# A minibinder against a bacterial four helix bundle protein

The target is a four helix bundle protein from Bacteria; the sequence shown may be one domain of it.

Target sequence: MALARDVYQLTRSFPSEEKFGLVSQMRRAAVSIPSNIAEGQARKSTGEFVQFISTAEGSLAELDTQVQLSVDLGFSDPTHVARVSDAVTELKRMLNGLRRSLLKR

Starting binder sequence: MSEAYYRERLQYLASRIYLEVAYLATGEEPTEEELEALYEEVRSDDEKAEALKAKLREHPGVSSEEQLEAIVEQIRRAAFR

This is the structural model for those sequences.
Amino acid sequence: MALARDVYQLTRSFPSEEKFGLVSQMRRAAVSIPSNIAEGQARKSTGEFVQFISTAEGSLAELDTQVQLSVDLGFSDPTHVARVSDAVTELKRMLNGLRRSLLKR
Amino acid sequence: MSEAYYRERLQYLASRIYLEVAYLATGEEPTEEELEALYEEVRSDDEKAEALKAKLREHPGVSSEEQLEAIVEQIRRAAFR
Repeated sequence: MALARDVYQLTRSFPSEEKFGLVSQMRRAAVSIPSNIAEGQARKSTGEFVQFISTAEGSLAELDTQVQLSVDLGFSDPTHVARVSDAVTELKRMLNGLRRSLLKR
Repeated sequence: MSEAYYRERLQYLASRIYLEVAYLATGEEPTEEELEALYEEVRSDDEKAEALKAKLREHPGVSSEEQLEAIVEQIRRAAFR
């Protein structure tokens, strides 16, 4: 899975006027998700880790919405949309699984 | 699946995303071999780790120096495969 690569490829076809709008927002989300996972894992408490997971899940939801908006606006290549959507779905499943495991403690 | 499974899988995926962003910021799509080489360089060379942090610091998805340090530590502890 290559979320950042897939998001960068998807957003390359967007109109230039979106460079500081939707392109920037989507590329920010693609990096923010792993950044919050990394910071959460560096924390000492399970409660803090769960909070960073929740932040990452928020960024995933944001990215998912932005992908759908790009489809609705006609910016997107369907092949790239499918790759990003699949990656988002897998990450949601994995973050949910990790959260459940941490809370079973 | 166990916590260890999910933690290790997410750690691996997160490490690859950072290395991909570093290469994509240069305007070139890296090969798998180039990503693996960068990954190993960051693990073994403090100067390369600082260079990665410098590139990531400019990215709006990274919000703090604490995140940058956590990213490098995650790469150094991750099983790369």

Every structure and outcome below is computed by a structure prediction model, and none has been checked by experiment.

## Helix 1 beside target Pro34 and Gln41

Problem: Tyr18 sits midway along the binder's first helix. What does the substitution Y18F, which removes only the hydroxyl, do to the starting design?

Solution: Predicted binding is much stronger, so Phe18 is carried forward in the best design so far. Tyr18 packs against target Pro34 and Ser35, and hydrogen-bonds to the side chain of Ser35 and to the backbone of both residues. Phe18 keeps the packing and gives up those hydrogen bonds. Perhaps burying the polar hydroxyl costs more than its bonds return.

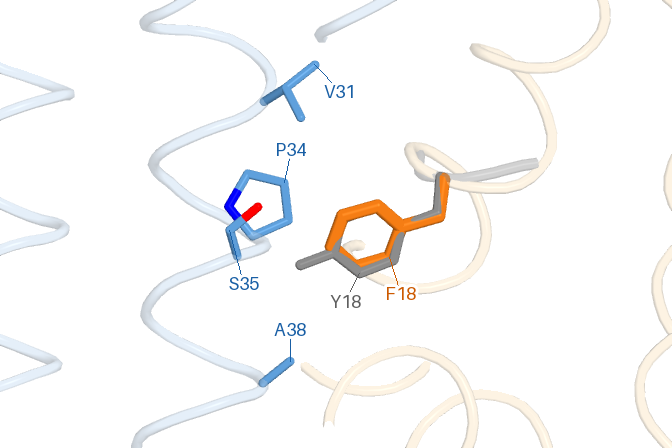
Close-up of Y18F, with the old side chain gray, the new one orange, and target Val31, Pro34, Ser35 and Ala38 blue. Here and below, any dashes link polar atoms that lie close in one sampled model; the description keeps to bonds found in a majority of the models.

Problem: Gln11 lies two turns earlier on the same helix. How does Q11E, which trades a neutral amide for a negative acid, compare with the best design so far?

Solution: This variant is predicted to bind worse, and Gln11 stays. Gln11 both packs on target Gln41 and hydrogen-bonds to it; Glu11 only packs. A neutral amide probably pairs better with another amide here than a charged acid does. Elsewhere, binder Ile17 loses target Ala4, and the backbone of Pro30 loses its hydrogen bond to target Arg5.

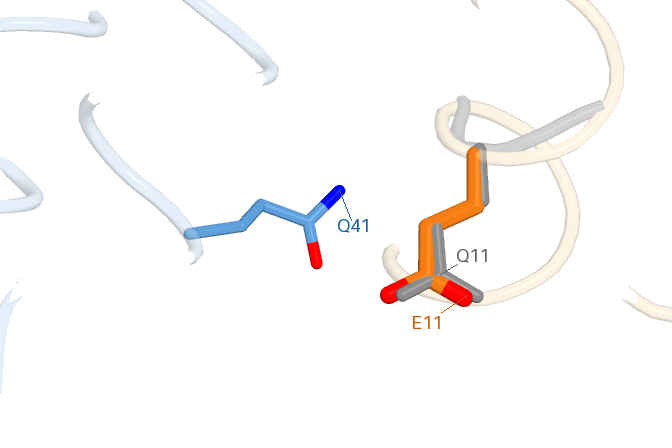
Close-up of Q11E beside target Gln41.

## The surroundings of target Val31

Problem: Val62 is in the loop before the binder's last helix. What follows from V62I, which makes the side chain slightly larger?

Solution: The substitution is predicted to weaken binding by a large margin, and it is not kept. Val62 only grazes target Val31 and Ser35, whereas Ile62 packs firmly on Val31. Meanwhile Gly61 loses its backbone hydrogen bond to Ser35, and Glu20 loses its salt bridge with target Arg5. The extra bulk may disturb neighbors that matter more.

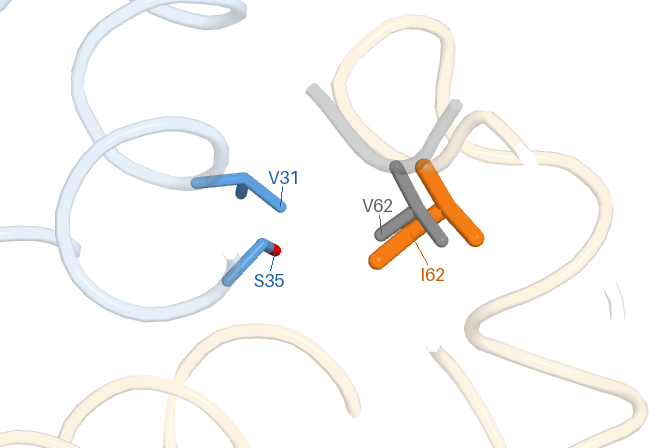
Close-up of V62I near target Val31 and Ser35.

Problem: Val21 is on helix 1, one turn after Phe18. What does V21L, also a modest enlargement, do?

Solution: Predicted affinity is lower, so Val21 remains. Valine has light contact with target Ala4 and Val31; leucine packs on Tyr8 and Val31. New contacts also form elsewhere, including a hydrogen bond from Arg16 to the backbone of target Met1. Against that, Glu20 loses its salt bridge with Arg5, and Ile17 its packing on Ala4. As a guess, the added size is paid for by these neighbors.

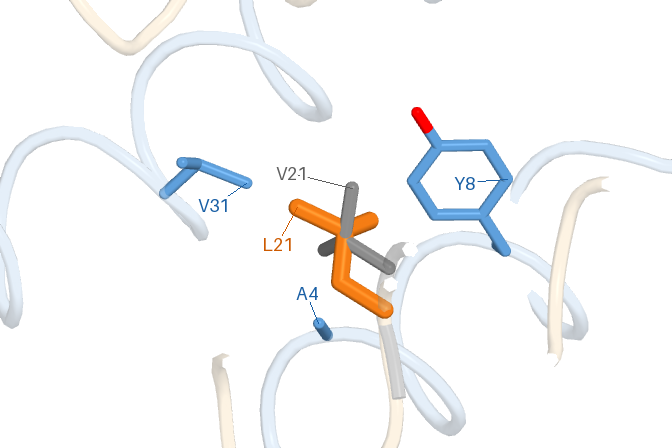
Close-up of V21L near target Ala4, Tyr8 and Val31.

## Helix 1 near target Arg5

Problem: Leu24 is near the end of helix 1. What does L24F, a larger and aromatic side chain, do?

Solution: The complex is predicted to be strongly destabilized, and Leu24 is retained. Both side chains pack on target Ala4, Arg5 and Tyr8, so the direct contacts do not explain the drop. Nearby, Glu20 loses its salt bridge with Arg5, which may be part of the cost of fitting a bulkier ring.

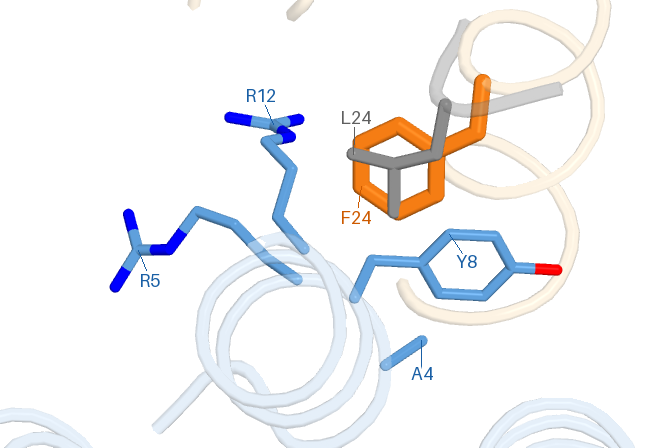
Close-up of L24F near target Ala4, Arg5, Tyr8 and Arg12.

Problem: Arg16 is also on helix 1, and its positive charge lies close to that of target Arg5. What does R16Y, which removes the charge, do?

Solution: Predicted binding is much weaker, and the best design so far is unchanged. Tyr16 finds no steady contact with the target, though the like-charge pair is gone. Ile17 loses its packing on Ala4, and Pro30 its backbone hydrogen bond to Arg5. These small losses do not fully account for so large a drop.

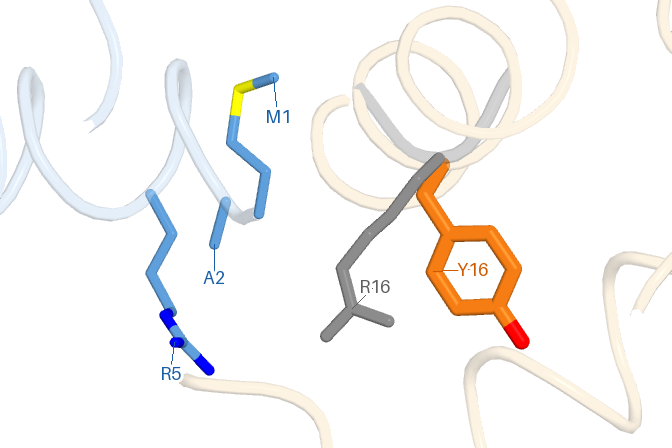
Close-up of R16Y near target Met1, Ala2 and Arg5.

Problem: Glu20 is on helix 1 and Pro60 in the loop before the last helix. What does the pair E20A/P60L do?

Solution: This variant is predicted to bind far worse, and neither substitution is kept. In the best design so far, Glu20 packs on target Arg5 and forms a salt bridge with it, while Pro60 packs on target Arg28. The model finds no reliable placement for the variant, so its new contacts cannot be read. Alanine certainly cannot supply the lost negative charge, but the two effects cannot be separated.

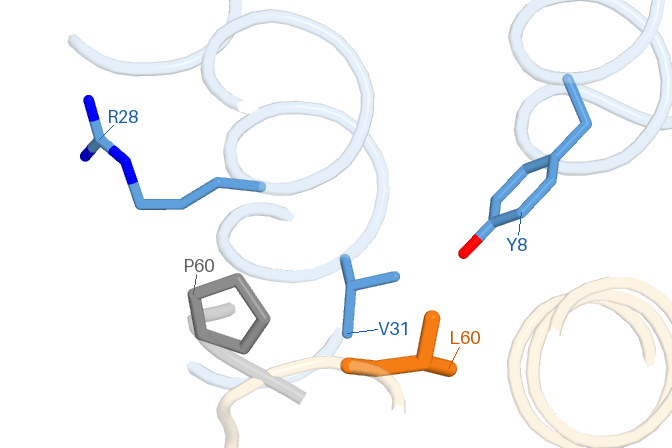
Close-up of P60L, the variant laid onto the earlier design's pose, near target Tyr8, Arg28 and Val31.

## Helix 1 beside target Phe49 and Arg105

Problem: Arg7 is in the early part of helix 1. What does R7I, which swaps a long charged side chain for a greasy one, do?

Solution: Predicted affinity is much lower, and Arg7 stays. Arg7 packs on target Phe49 despite lying near the like charge of Arg105. With Ile7 the model no longer settles on a trustworthy pose, so the reason is open; relief from the like charge is evidently not enough to help.

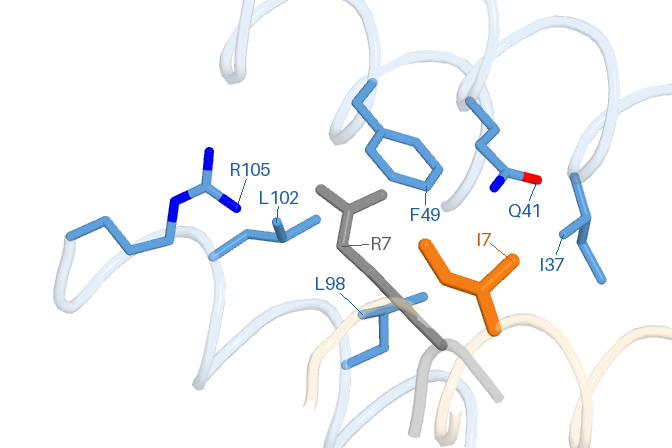
Close-up of R7I near target Ile37, Gln41, Phe49, Leu98, Leu102 and Arg105.

## The end of helix 1 and the loops

Problem: What does L24V/P60G, which shortens one side chain on helix 1 and removes another in a loop, do?

Solution: The pair is predicted to weaken binding severely, and it is dropped. Leu24 packs on target Ala4, Arg5 and Tyr8; Val24 keeps only Tyr8. Pro60's packing on target Arg28 fades to a light touch with Gly60. Less nonpolar surface at both places is a likely contributor, though neither substitution can be blamed alone.

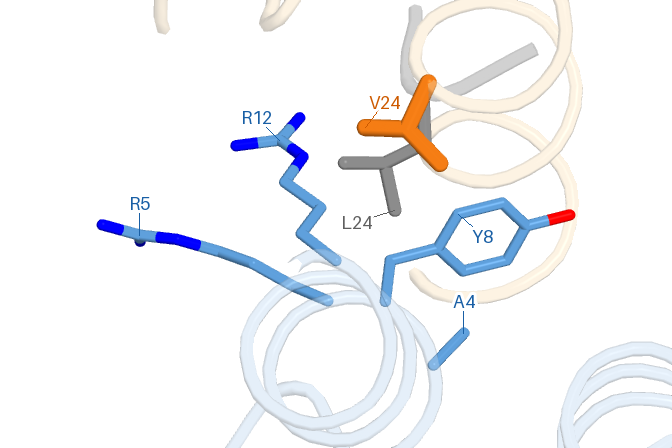
Close-up of L24V near target Ala4, Arg5, Tyr8 and Arg12.

Problem: Glu29 is in the loop just after helix 1. What does E29L, acid to hydrophobe, do?

Solution: Predicted binding is much weaker, so Glu29 remains. It hydrogen-bonds to target Gln9 and forms a salt bridge with target Arg12. Leu29 packs on Arg5 and Gln9 but can do neither. Losing a negative charge among target arginines probably hurts, and Glu20's salt bridge with Arg5 disappears too.

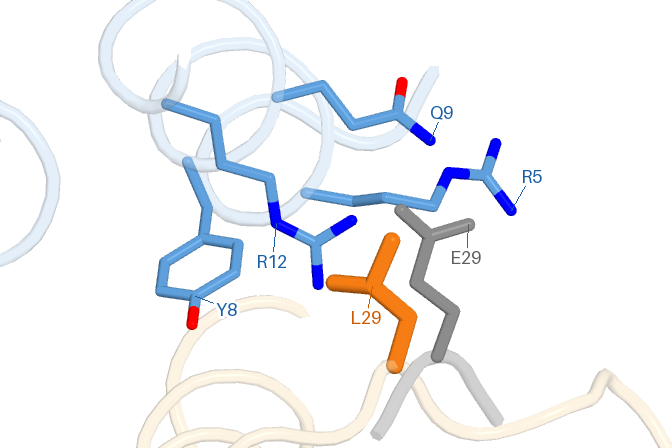
Close-up of E29L near target Arg5, Tyr8, Gln9 and Arg12.

## Helix 1 and the last helix around target Met94 and Glu39

Problem: Tyr6 is near the start of helix 1. What does Y6S, a large aromatic replaced by a small polar residue, do?

Solution: The variant is predicted to bind far worse, and Tyr6 is kept. Tyr6 packs on target Met94, Gly97 and Leu98. With Ser6 the predicted pose is too uncertain to interpret, but serine is too small and polar to replace that aromatic packing, a plausible cause.

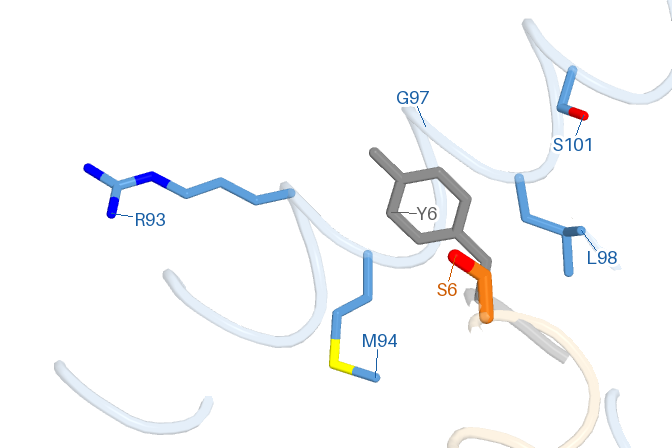
Close-up of Y6S near target Arg93, Met94, Gly97, Leu98 and Ser101.

Problem: Leu10 is one turn further along helix 1, and Glu66 is on the binder's last helix. What does L10M/E66P do?

Solution: The complex is predicted to be much less stable, and both original residues stay. Met10 keeps Leu10's packing on target Ile37, Met94, Leu95 and Leu98, and adds Leu91. Pro66 has no steady contact, whereas Glu66 forms a salt bridge with target Arg43 even though it lies near the like charge of Glu39. The lost charge pair may matter, but the pair of substitutions hides each one's share.

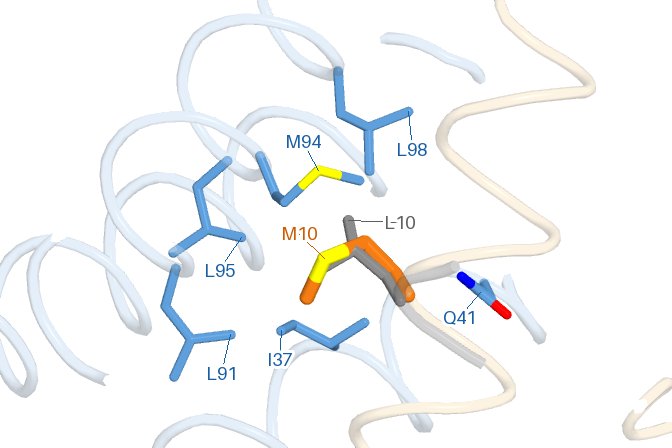
Close-up of L10M near target Ile37, Gln41, Leu91, Met94, Leu95 and Leu98.

Problem: What does L10F/E66R, an aromatic on helix 1 with a reversed charge on the last helix, do?

Solution: Predicted affinity falls sharply, and the best design so far stands. Phe10 gains target Leu91 but loses Leu98. Arg66 packs on Glu39 and Arg43, yet now sits close to Arg43 with the same charge. That repulsion is a reasonable suspect, but the contribution of Phe10 is not isolated.

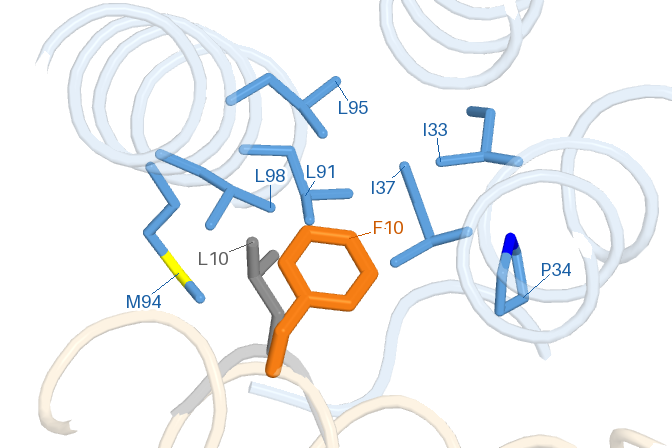
Close-up of L10F near target Ile33, Pro34, Ile37, Leu91, Met94, Leu95 and Leu98.

## From the chain start to the loop after helix 1

Problem: Met1 opens the binder chain and Ala25 is near the end of helix 1. What does M1P/A25I do?

Solution: Predicted binding is stronger, and both substitutions join Phe18 in the best design so far. Position 1 just grazes target Ser101 before and after. Ala25 has no steady target contact, and Ile25 only brushes target Tyr8. The contacts do not explain the gain, nor show which substitution brings it.

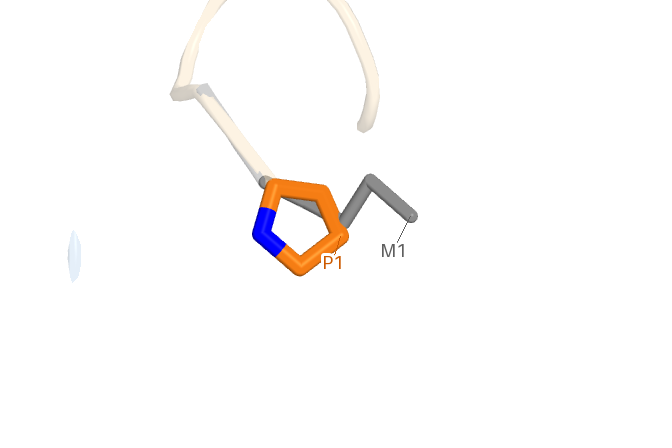
Close-up of M1P, where no target residue is close enough to be drawn.

Problem: What does Y5F/E29D, which removes a hydroxyl on helix 1 and shortens an acid in the loop, do to this updated design?

Solution: The pair is predicted to weaken binding, and it is not adopted. Phe5 packs on target Met94 just as Tyr5 does. Asp29 keeps the hydrogen bond to Gln9 and the salt bridge with Arg12, but loses the salt bridge with Arg5 and the packing on Gln9. The shorter acid may reach less well, though the joint change leaves this unproven.

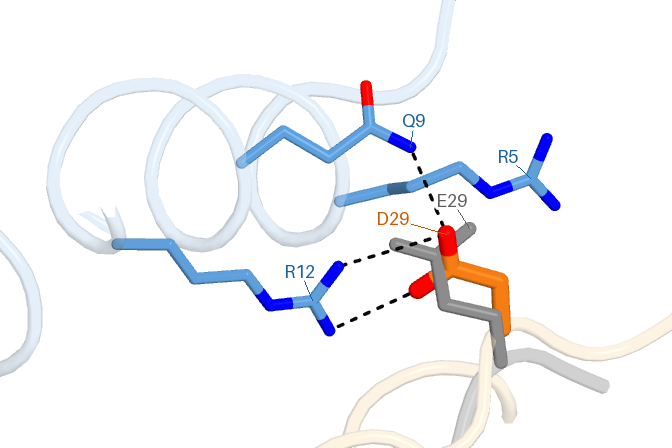
Close-up of E29D near target Arg5, Gln9 and Arg12.

Problem: Glu3 and Leu13 are both on helix 1. What does E3K/L13H, a charge reversal with a polar ring in place of leucine, do?

Solution: This variant is predicted to bind worse, so both original residues remain. Glu3 packs on target Ser101 and Leu102 and forms a salt bridge with Arg105; Lys3 keeps only Leu102. His13 gains packing on target Met1 and Met94, while Leu13 lightly touches Glu90 and Leu91. A positive charge near Arg105 is probably unfavorable, but the substitutions are not separated.

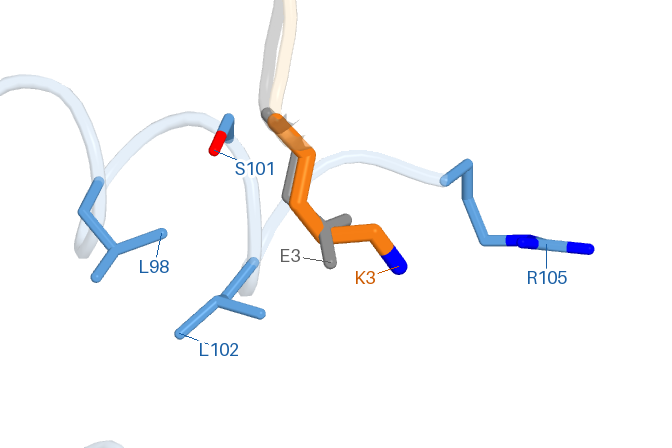
Close-up of E3K near target Leu98, Ser101, Leu102 and Arg105.

## The middle of helix 1

Problem: What does F18Y, which restores the original tyrosine in the updated design, do?

Solution: Predicted binding is much weaker, and Phe18 stays. Tyr18 regains its hydrogen bonds to target Pro34 and Ser35 while packing on both, as in the starting design. Again the hydroxyl seems to cost more than those bonds repay. The salt bridge between Glu66 and target Arg43 is also lost.

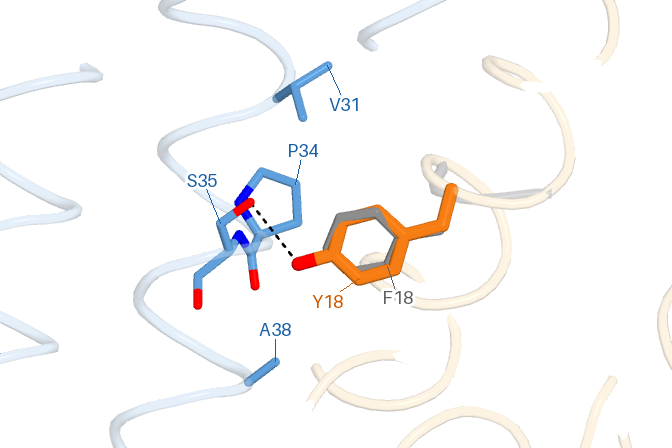
Close-up of F18Y near target Val31, Pro34, Ser35 and Ala38.

Problem: Ala22 is on helix 1, one turn after Phe18. What does A22P, a rigid residue placed within a helix, do?

Solution: The substitution is predicted to strengthen binding, and Pro22 is carried forward. Neither residue has steady contact with the target. Leu13 gains packing on target Met94 while Arg9 loses it, a near-even exchange that leaves the improvement unexplained.

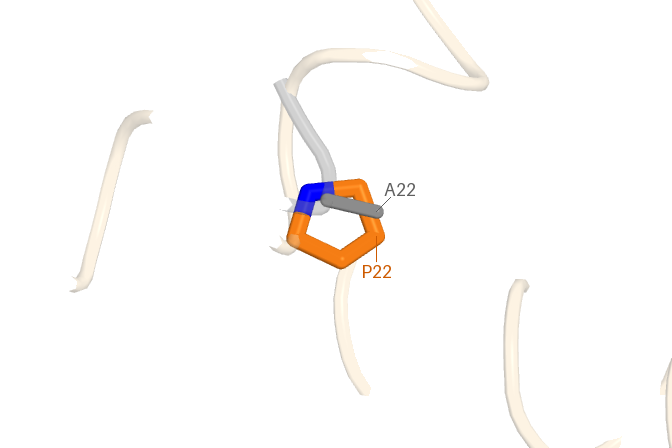
Close-up of A22P, where no target residue is close enough to be drawn.

The overall best design carries Y18F, M1P, A25I and A22P, and its predicted binding is much stronger than that of the start.

Final binder sequence: PSEAYYRERLQYLASRIFLEVPYLITGEEPTEEELEALYEEVRSDDEKAEALKAKLREHPGVSSEEQLEAIVEQIRRAAFR

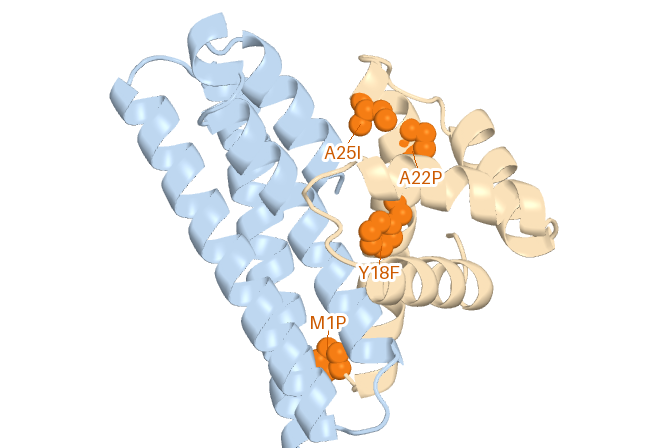
The whole final complex, with the target pale blue, the binder pale orange, and the side chains that differ from the start shown as orange spheres.

## What this target wants from a binder

The predictions favor a first helix that lays nonpolar side chains along the target. Position 18 gives the clearest lesson: against target Pro34 and Ser35, phenylalanine is preferred to tyrosine in both backgrounds tried, despite fewer hydrogen bonds. Position 6 favors a large aromatic over serine beside Met94, Gly97 and Leu98. Leucine suits position 24, where phenylalanine fares much worse; valine also does, though only alongside a loop change. Leucine at position 10 packs well, but its replacements were never tested alone.

Around this core, charge should complement the target's arginines. An acid at position 29 is favored over leucine near Arg5 and Arg12, with glutamate possibly better than aspartate. Glutamates at positions 3, 20 and 66 form salt bridges with Arg105, Arg5 and Arg43, but support for keeping them comes only from paired substitutions. Position 11 favors neutral glutamine facing Gln41. Arginines at 7 and 16 are best kept, even near like charges, for reasons the contacts leave unclear.

The predictions advise against enlarging valines 21 and 62 near Val31: extra packing there comes with losses nearby. Finally, positions with little or no target contact still matter. Pro22 helps on its own, and Pro1 with Ile25 helps as a pair, though the contacts do not show why.